# Designing a minibinder for a Nephilidae EF-hand protein

The target is an EF-hand domain-containing protein from Nephilidae.

Target sequence: MAISKDRPKDLEDTFDIMCETNQSVDGKLSVANVKKWFRHAEVVGLATGINDKDVENAFTKVSKDKKSVDFEEFKKMVENLARSRKSDPNDLFAQLSLTVPPAVQEAIDSMKENVETL

Starting binder sequence: SKKERAVNFLARLGFQAKTFDGVKKEYTDFLELSKILIIKAEKEGKSKEKVNKMKKDFSIGMIVYPHWFQ

The two are predicted to dock like this:
């Protein structure tokens, strides 16, 4: 069964890049960074029925320091959100993994603009 | 595989190469050019705000590189 063999690695790659590009400490993401990611991935929005408060609640339930999540805590909060909505967590993992980290997208777009104007 | 994930990731950012070695060269060349533009901006006396933003954006691009290519 190959359906989820690369999904944890894809999600972990994206998580690690999010941490590294958002100047995180100890490989953890703040709730603000998680909310930005979820909005960019369209996991949060009118069509999904998941709002920022739902994300905050799921975040605080798994975060030991209540300020940040490591990858295992992040994975657990995503699983909890999917189950509370009676959906397969692997669908959310895939959706989040396909998202370019916003900090990366913004930086690359800015550098491309500089290259194009010269 | 990780190589395939790297190609797919950079494709989402608009890089065109379809192979791992090709996209590695394309991204490397892009970062080298971006670094040259920072040096040029400093020599031309661009504002500290402009130069610092260019350096911040470049540092993010440099973080992405070792994740995929080391």

All structures and effects described here come from a prediction model rather than measurement, and real binding may differ.

## 1. Leu13Trp and Tyr27Phe

Is a binder carrying Leu13Trp and Tyr27Phe expected to keep, gain or lose binding? It is likely to lose a great deal. In the first helix, Leu13 packs against target Val100, Val104, Gln105 and Ile108; tryptophan keeps all but Gln105. In the second helix, Phe27 meets target Ile108 just as tyrosine does, but the binder's Phe15 loses that contact. The bulky indole may fit poorly, though the missing hydroxyl could also matter. The starting design remains the parent, the best so far.

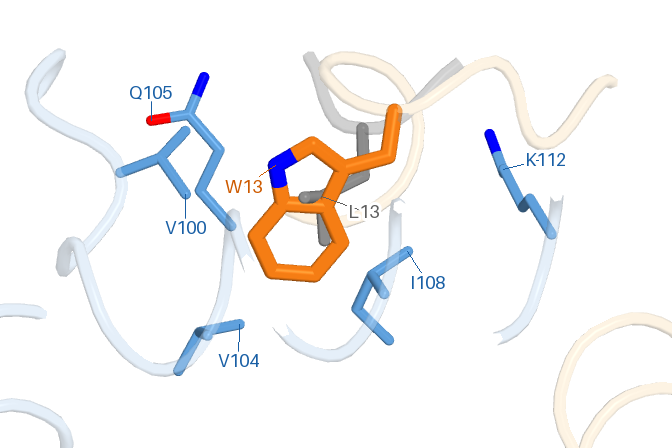
Leu13Trp beside target Val100, Val104, Gln105, Ile108 and Lys112, with the old side chain gray, the new one orange and target residues blue. The close-ups each come from a single predicted structure, whose polar contacts are dashed; the discussion ignores those that don't recur across predictions.

## 2. Phe30Tyr and Lys50Asp

Is the Phe30Tyr, Lys50Asp variant predicted to be better, worse or a tie? Far worse, so the parent stays. Phe30, in the second helix, lies against target Ile108, Met111 and Lys112, whereas tyrosine holds only Met111. In the third helix, Asp50 drops lysine's hydrogen bond to target Asn114, and the binder's Lys53 loses its bond to target Ser110. Either mutation could be responsible.

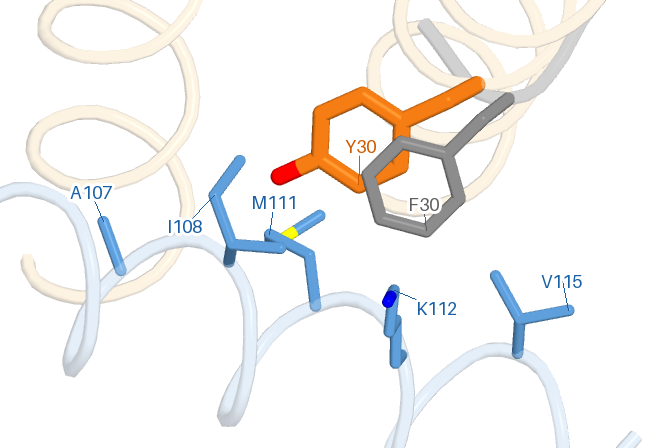
Phe30Tyr near target Ile108, Met111 and Lys112.

## 3. Arg12Lys and His67Arg

Which direction does predicted binding move with Arg12Lys and His67Arg? Upward, and this variant becomes the parent. In the first helix, Lys12 preserves arginine's hydrogen bond to the target's Leu98 backbone. In the third, Arg67 trades histidine's hydrogen bond to target Asp13 for a salt bridge with Glu20, still touching Ile17. The binder's Arg5 also gains bonds to target Thr14 and Ser97. A long, positive side chain plausibly suits this acidic surface, but neither mutation is tested alone.

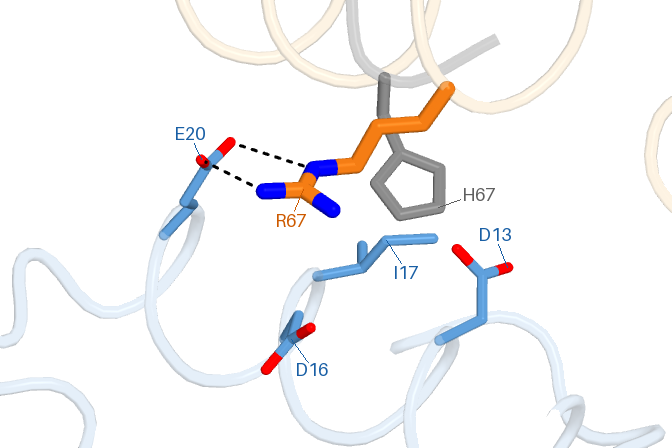
His67Arg with target Asp13, Asp16, Ile17 and Glu20.

## 4. Lys50Ile and Ser59Asp

Should we expect Lys50Ile with Ser59Asp to keep, gain or lose binding? A gain is likely, and both mutations carry forward into the new parent. Ile50 gives up the hydrogen bond to target Asn114, so that bond appears dispensable. Position 59, also in the third helix, has no lasting contact before or after. The contacts do not explain this improvement.

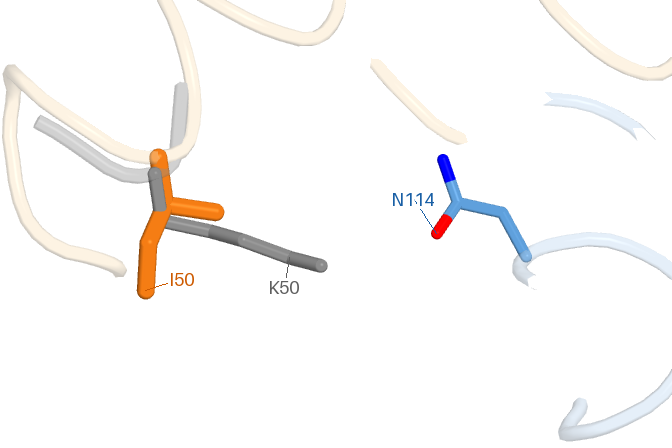
Lys50Ile near target Asn114.

## 5. Phe9Asp and Phe15Ala

Does the model make Phe9Asp with Phe15Ala better, worse or a tie? Much worse, and the parent is unchanged. Phe9, in the first helix, covers target Leu98, Thr99 and Val100; aspartate reaches only Val100. In the following loop, alanine abandons Phe15's contacts with target Ile108 and Lys112. The binder's Arg5 also lets go of target Asp10. Removing two rings probably costs too much nonpolar packing.

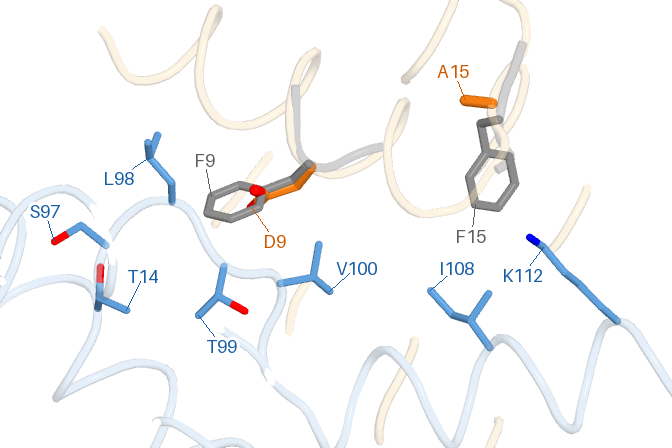
Phe9Asp and Phe15Ala with target Leu98, Thr99, Val100, Ile108 and Lys112.

## 6. Arg5Leu and Phe30Tyr

Which way does computed binding go with Arg5Leu and Phe30Tyr? Downward, so neither is kept. Arg5, in the first helix, forms salt bridges with target Asp10 and Asp13 and hydrogen bonds to Thr14 and the Asp10 and Ser97 backbones. Leucine can make none of these and merely grazes target Leu98. Tyr30 leaves target Ile108 and Met111 but bonds to Glu116. The lost arginine network is a plausible cause.

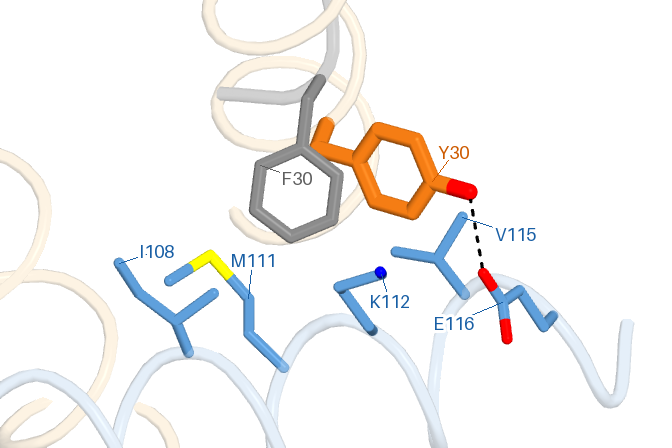
Phe30Tyr among target Ile108, Met111, Lys112, Val115 and Glu116.

## 7. Phe15Lys and Tyr27Arg

Is the Phe15Lys, Tyr27Arg variant expected to keep, gain or lose binding? It is likely to lose heavily, and the parent stands. Both original rings rest on target Ile108, and Phe15 also touches Lys112. The model cannot place the variant reliably, so its contacts are unknown. Two positive charges may be unwelcome beside an isoleucine and a lysine.

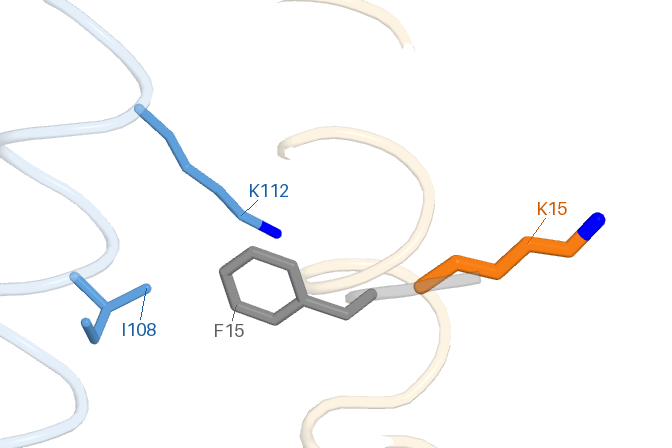
Phe15Lys, overlaid on the parent's pose, near target Ile108 and Lys112.

## 8. Asp57His and Arg67Gln

Are Asp57His and Arg67Gln together predicted to be better, worse or a tie? Far worse, and both are discarded. In the third helix, His57 retains aspartate's contact with target Ala107 and hydrogen bond to Ser110, but misses Met111. Neutral Gln67 still touches target Ile17, yet loses the parent's salt bridges to Asp13 and Glu20. The binder's Arg5 loses its bridge to Asp13 too, suggesting that the acidic patch is left short of partners.

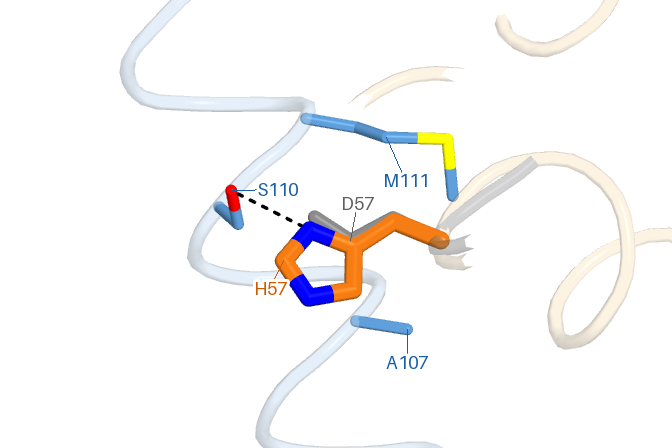
Asp57His with target Ala107, Ser110 and Met111.

## 9. Gly14Glu and Phe30Pro

Where does predicted binding head with Gly14Glu and Phe30Pro? Steeply downward, leaving the parent in place. Gly14, in a loop, only brushes target Lys112, while Phe30 packs against Ile108, Met111, Lys112 and Val115. The variant has no dependable pose. Proline removes the ring and may disrupt the second helix, and the loop may need glycine's flexibility.

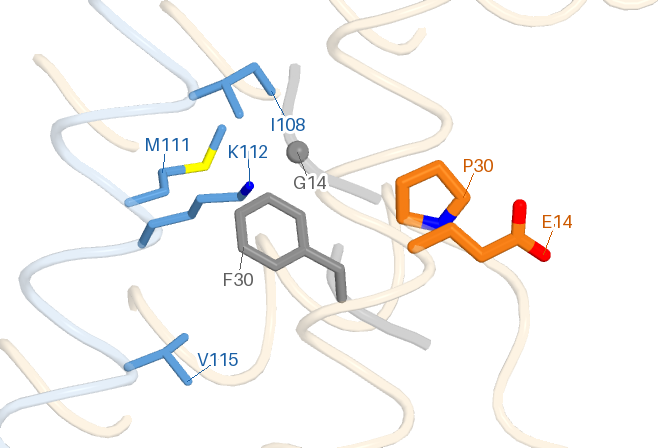
Phe30Pro and Gly14Glu, overlaid on the parent's pose, near target Ile108, Met111, Lys112 and Val115.

## 10. Phe9Lys and Gly61Leu

Would Phe9Lys with Gly61Leu be expected to keep, gain or lose binding? A loss is likely, so the parent continues. Lys9 bonds to the target's Ser97 backbone and keeps Val100, but surrenders Leu98 and Thr99. In the third helix, Leu61 adds packing against target Ala107 and Ile108, where glycine only skims Met111. Meanwhile, the binder's Arg5 loses its bridge to target Asp13, perhaps disturbed by the nearby positive charge.

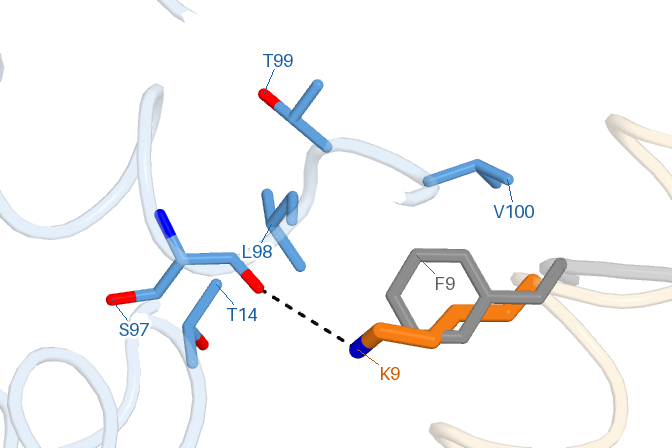
Phe9Lys beside target Ser97, Leu98, Thr99 and Val100.

## 11. Leu13Ile and Phe58Tyr

Does Leu13Ile with Phe58Tyr compute as better, worse or a tie? Worse, and it is set aside. Ile13 keeps target Val100, Ile108 and the backbone bond to Lys112 but, like tryptophan, misses Gln105. Position 58, in the third helix, hardly reaches target Met111 with either ring. Leucine's particular shape may matter, although an effect of Tyr58 cannot be excluded.

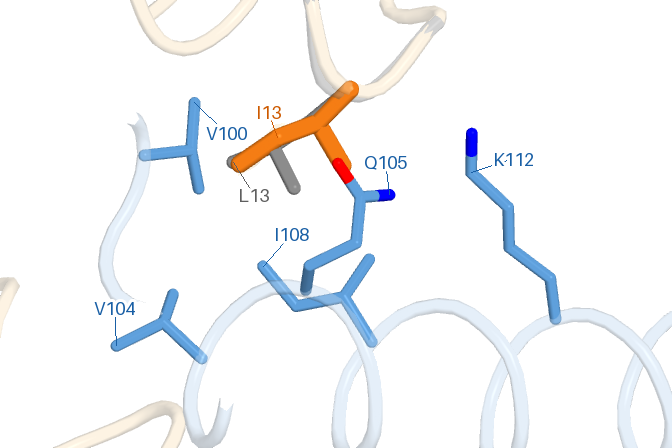
Leu13Ile with target Val100, Gln105, Ile108 and Lys112.

## 12. Phe30Tyr and Lys56Asn

Which direction does modelled binding take with Phe30Tyr and Lys56Asn? It stays roughly flat, and the parent is retained. Tyr30 again exchanges target Ile108 and Met111 for a hydrogen bond to Glu116, while the binder's Leu31 picks up Met111. Asn56, in the third helix, loses only a faint contact with target Gln23. Tyrosine thus seems tolerable, which hints that its partner mutations drove the earlier declines.

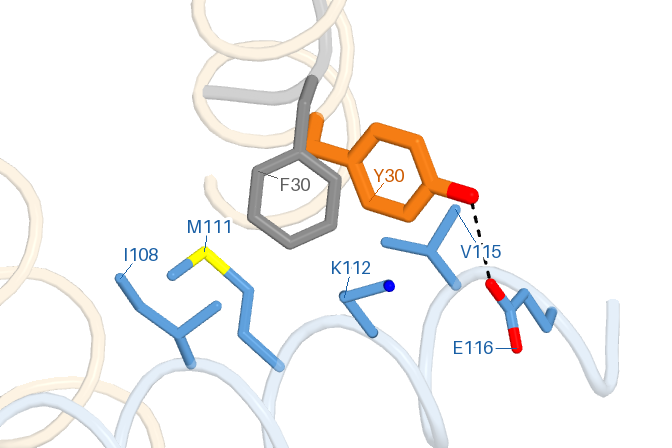
Phe30Tyr beside target Met111, Lys112, Val115 and Glu116.

## 13. Leu37Ala and Asp59Ser

Is the Leu37Ala, Asp59Ser variant expected to keep, gain or lose binding? It is likely to lose a lot, so the parent holds. Leu37, in the second helix, meets target Asn114, Val115 and Leu118; the shorter alanine misses Val115. Restoring Ser59 creates no steady contact. Thinner packing may be the cause, but the reversal could also undo part of the earlier gain.

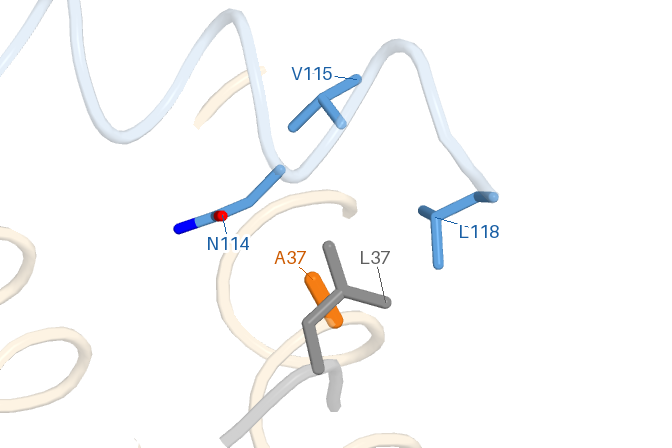
Leu37Ala with target Asn114, Val115 and Leu118.

## 14. Phe9Leu and Arg67His

Is Phe9Leu with Arg67His forecast to be better, worse or a tie? About a tie, so the parent stays. Leu9 preserves phenylalanine's contacts with target Leu98, Thr99 and Val100, suggesting that nonpolar bulk matters more than aromaticity. His67 replaces the salt bridges to target Asp13 and Glu20 with hydrogen bonds and keeps Ile17. Engaging both acids may be enough, even without arginine.

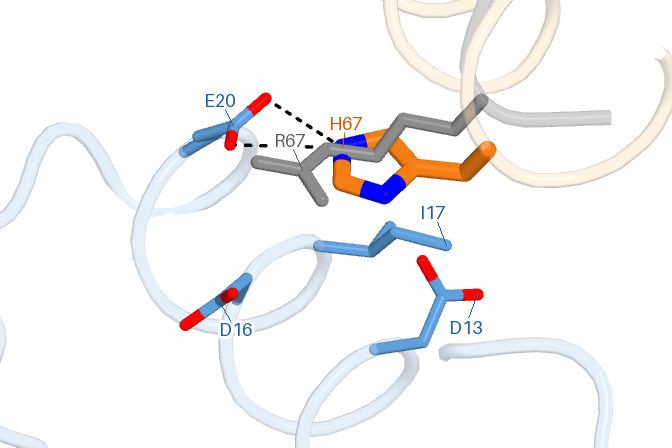
Arg67His with target Asp13, Asp16, Ile17 and Glu20.

## 15. Phe9Lys and Asp57Asn

Which way does predicted binding shift with Phe9Lys and Asp57Asn? Downward, and neither carries forward. Asn57 reproduces aspartate's contacts with target Ala107, Ser110 and Met111. Lys9 bonds to the target's Ser97 backbone but loses Thr99, and the binder's Arg5 parts from target Asp13 and Thr14. Both Lys9 variants weaken that network, making lysine the likelier culprit.

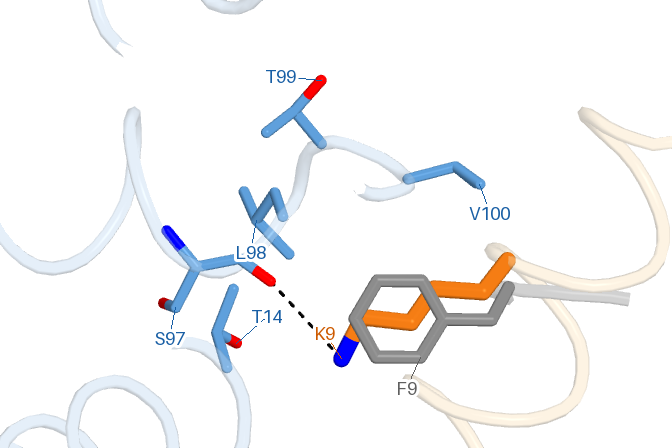
Phe9Lys near target Thr14, Ser97, Leu98, Thr99 and Val100.

## 16. Arg5Ser and Arg67Gly

Should Arg5Ser with Arg67Gly be expected to keep, gain or lose binding? A large loss is likely, and the parent remains. Ser5 reduces arginine's network to a hydrogen bond with target Asp10. Gly67 scarcely reaches target Asp13 and gives up Ile17 and Glu20. Losing the salt bridges at both positions probably explains the drop.

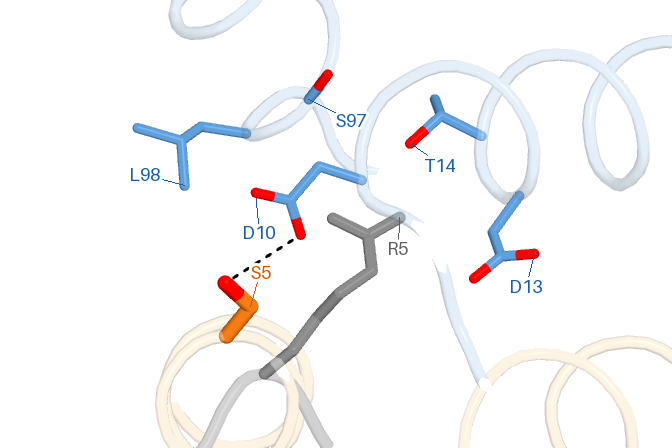
Arg5Ser with target Asp10, Asp13, Thr14 and Ser97.

## What this target wants from a binder

The best design comes from variant 4 and carries Arg12Lys, Lys50Ile, Ser59Asp and His67Arg. It is predicted to bind far better than the start, with a confidently modelled interface.

Final binder sequence: SKKERAVNFLAKLGFQAKTFDGVKKEYTDFLELSKILIIKAEKEGKSKEIVNKMKKDFDIGMIVYPRWFQ

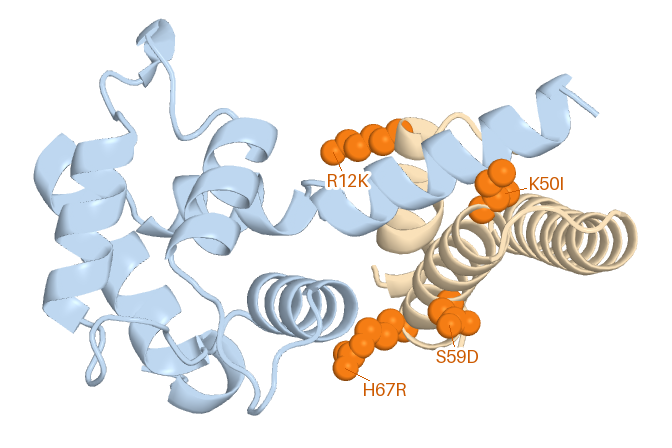
The final complex, with the target pale blue, the binder pale orange and the mutated side chains as orange spheres.

Because the mutations come in pairs, preferences at single positions are inferences. For the target's acidic Asp10, Asp13 and Glu20, the predictions favor arginine at binder position 5 and arginine or histidine at 67. Against the target's Leu98 to Val100, they favor phenylalanine or leucine at 9, with Lys12 bonding to the target backbone.

Along the target helix bearing Ile108, Met111 and Val115, they favor the binder's Leu13, Phe15, Tyr27 and Leu37, with phenylalanine or tyrosine at 30. Binder Asp57 bonds to target Ser110, while Ile50 and Asp59 are favored as a pair without steady target contact.

The predictions argue against charges at binder positions 9, 15 and 27, reshaping Leu13, shrinking Phe15 or Leu37, putting proline at 30, and leaving the target's acidic patch without partners.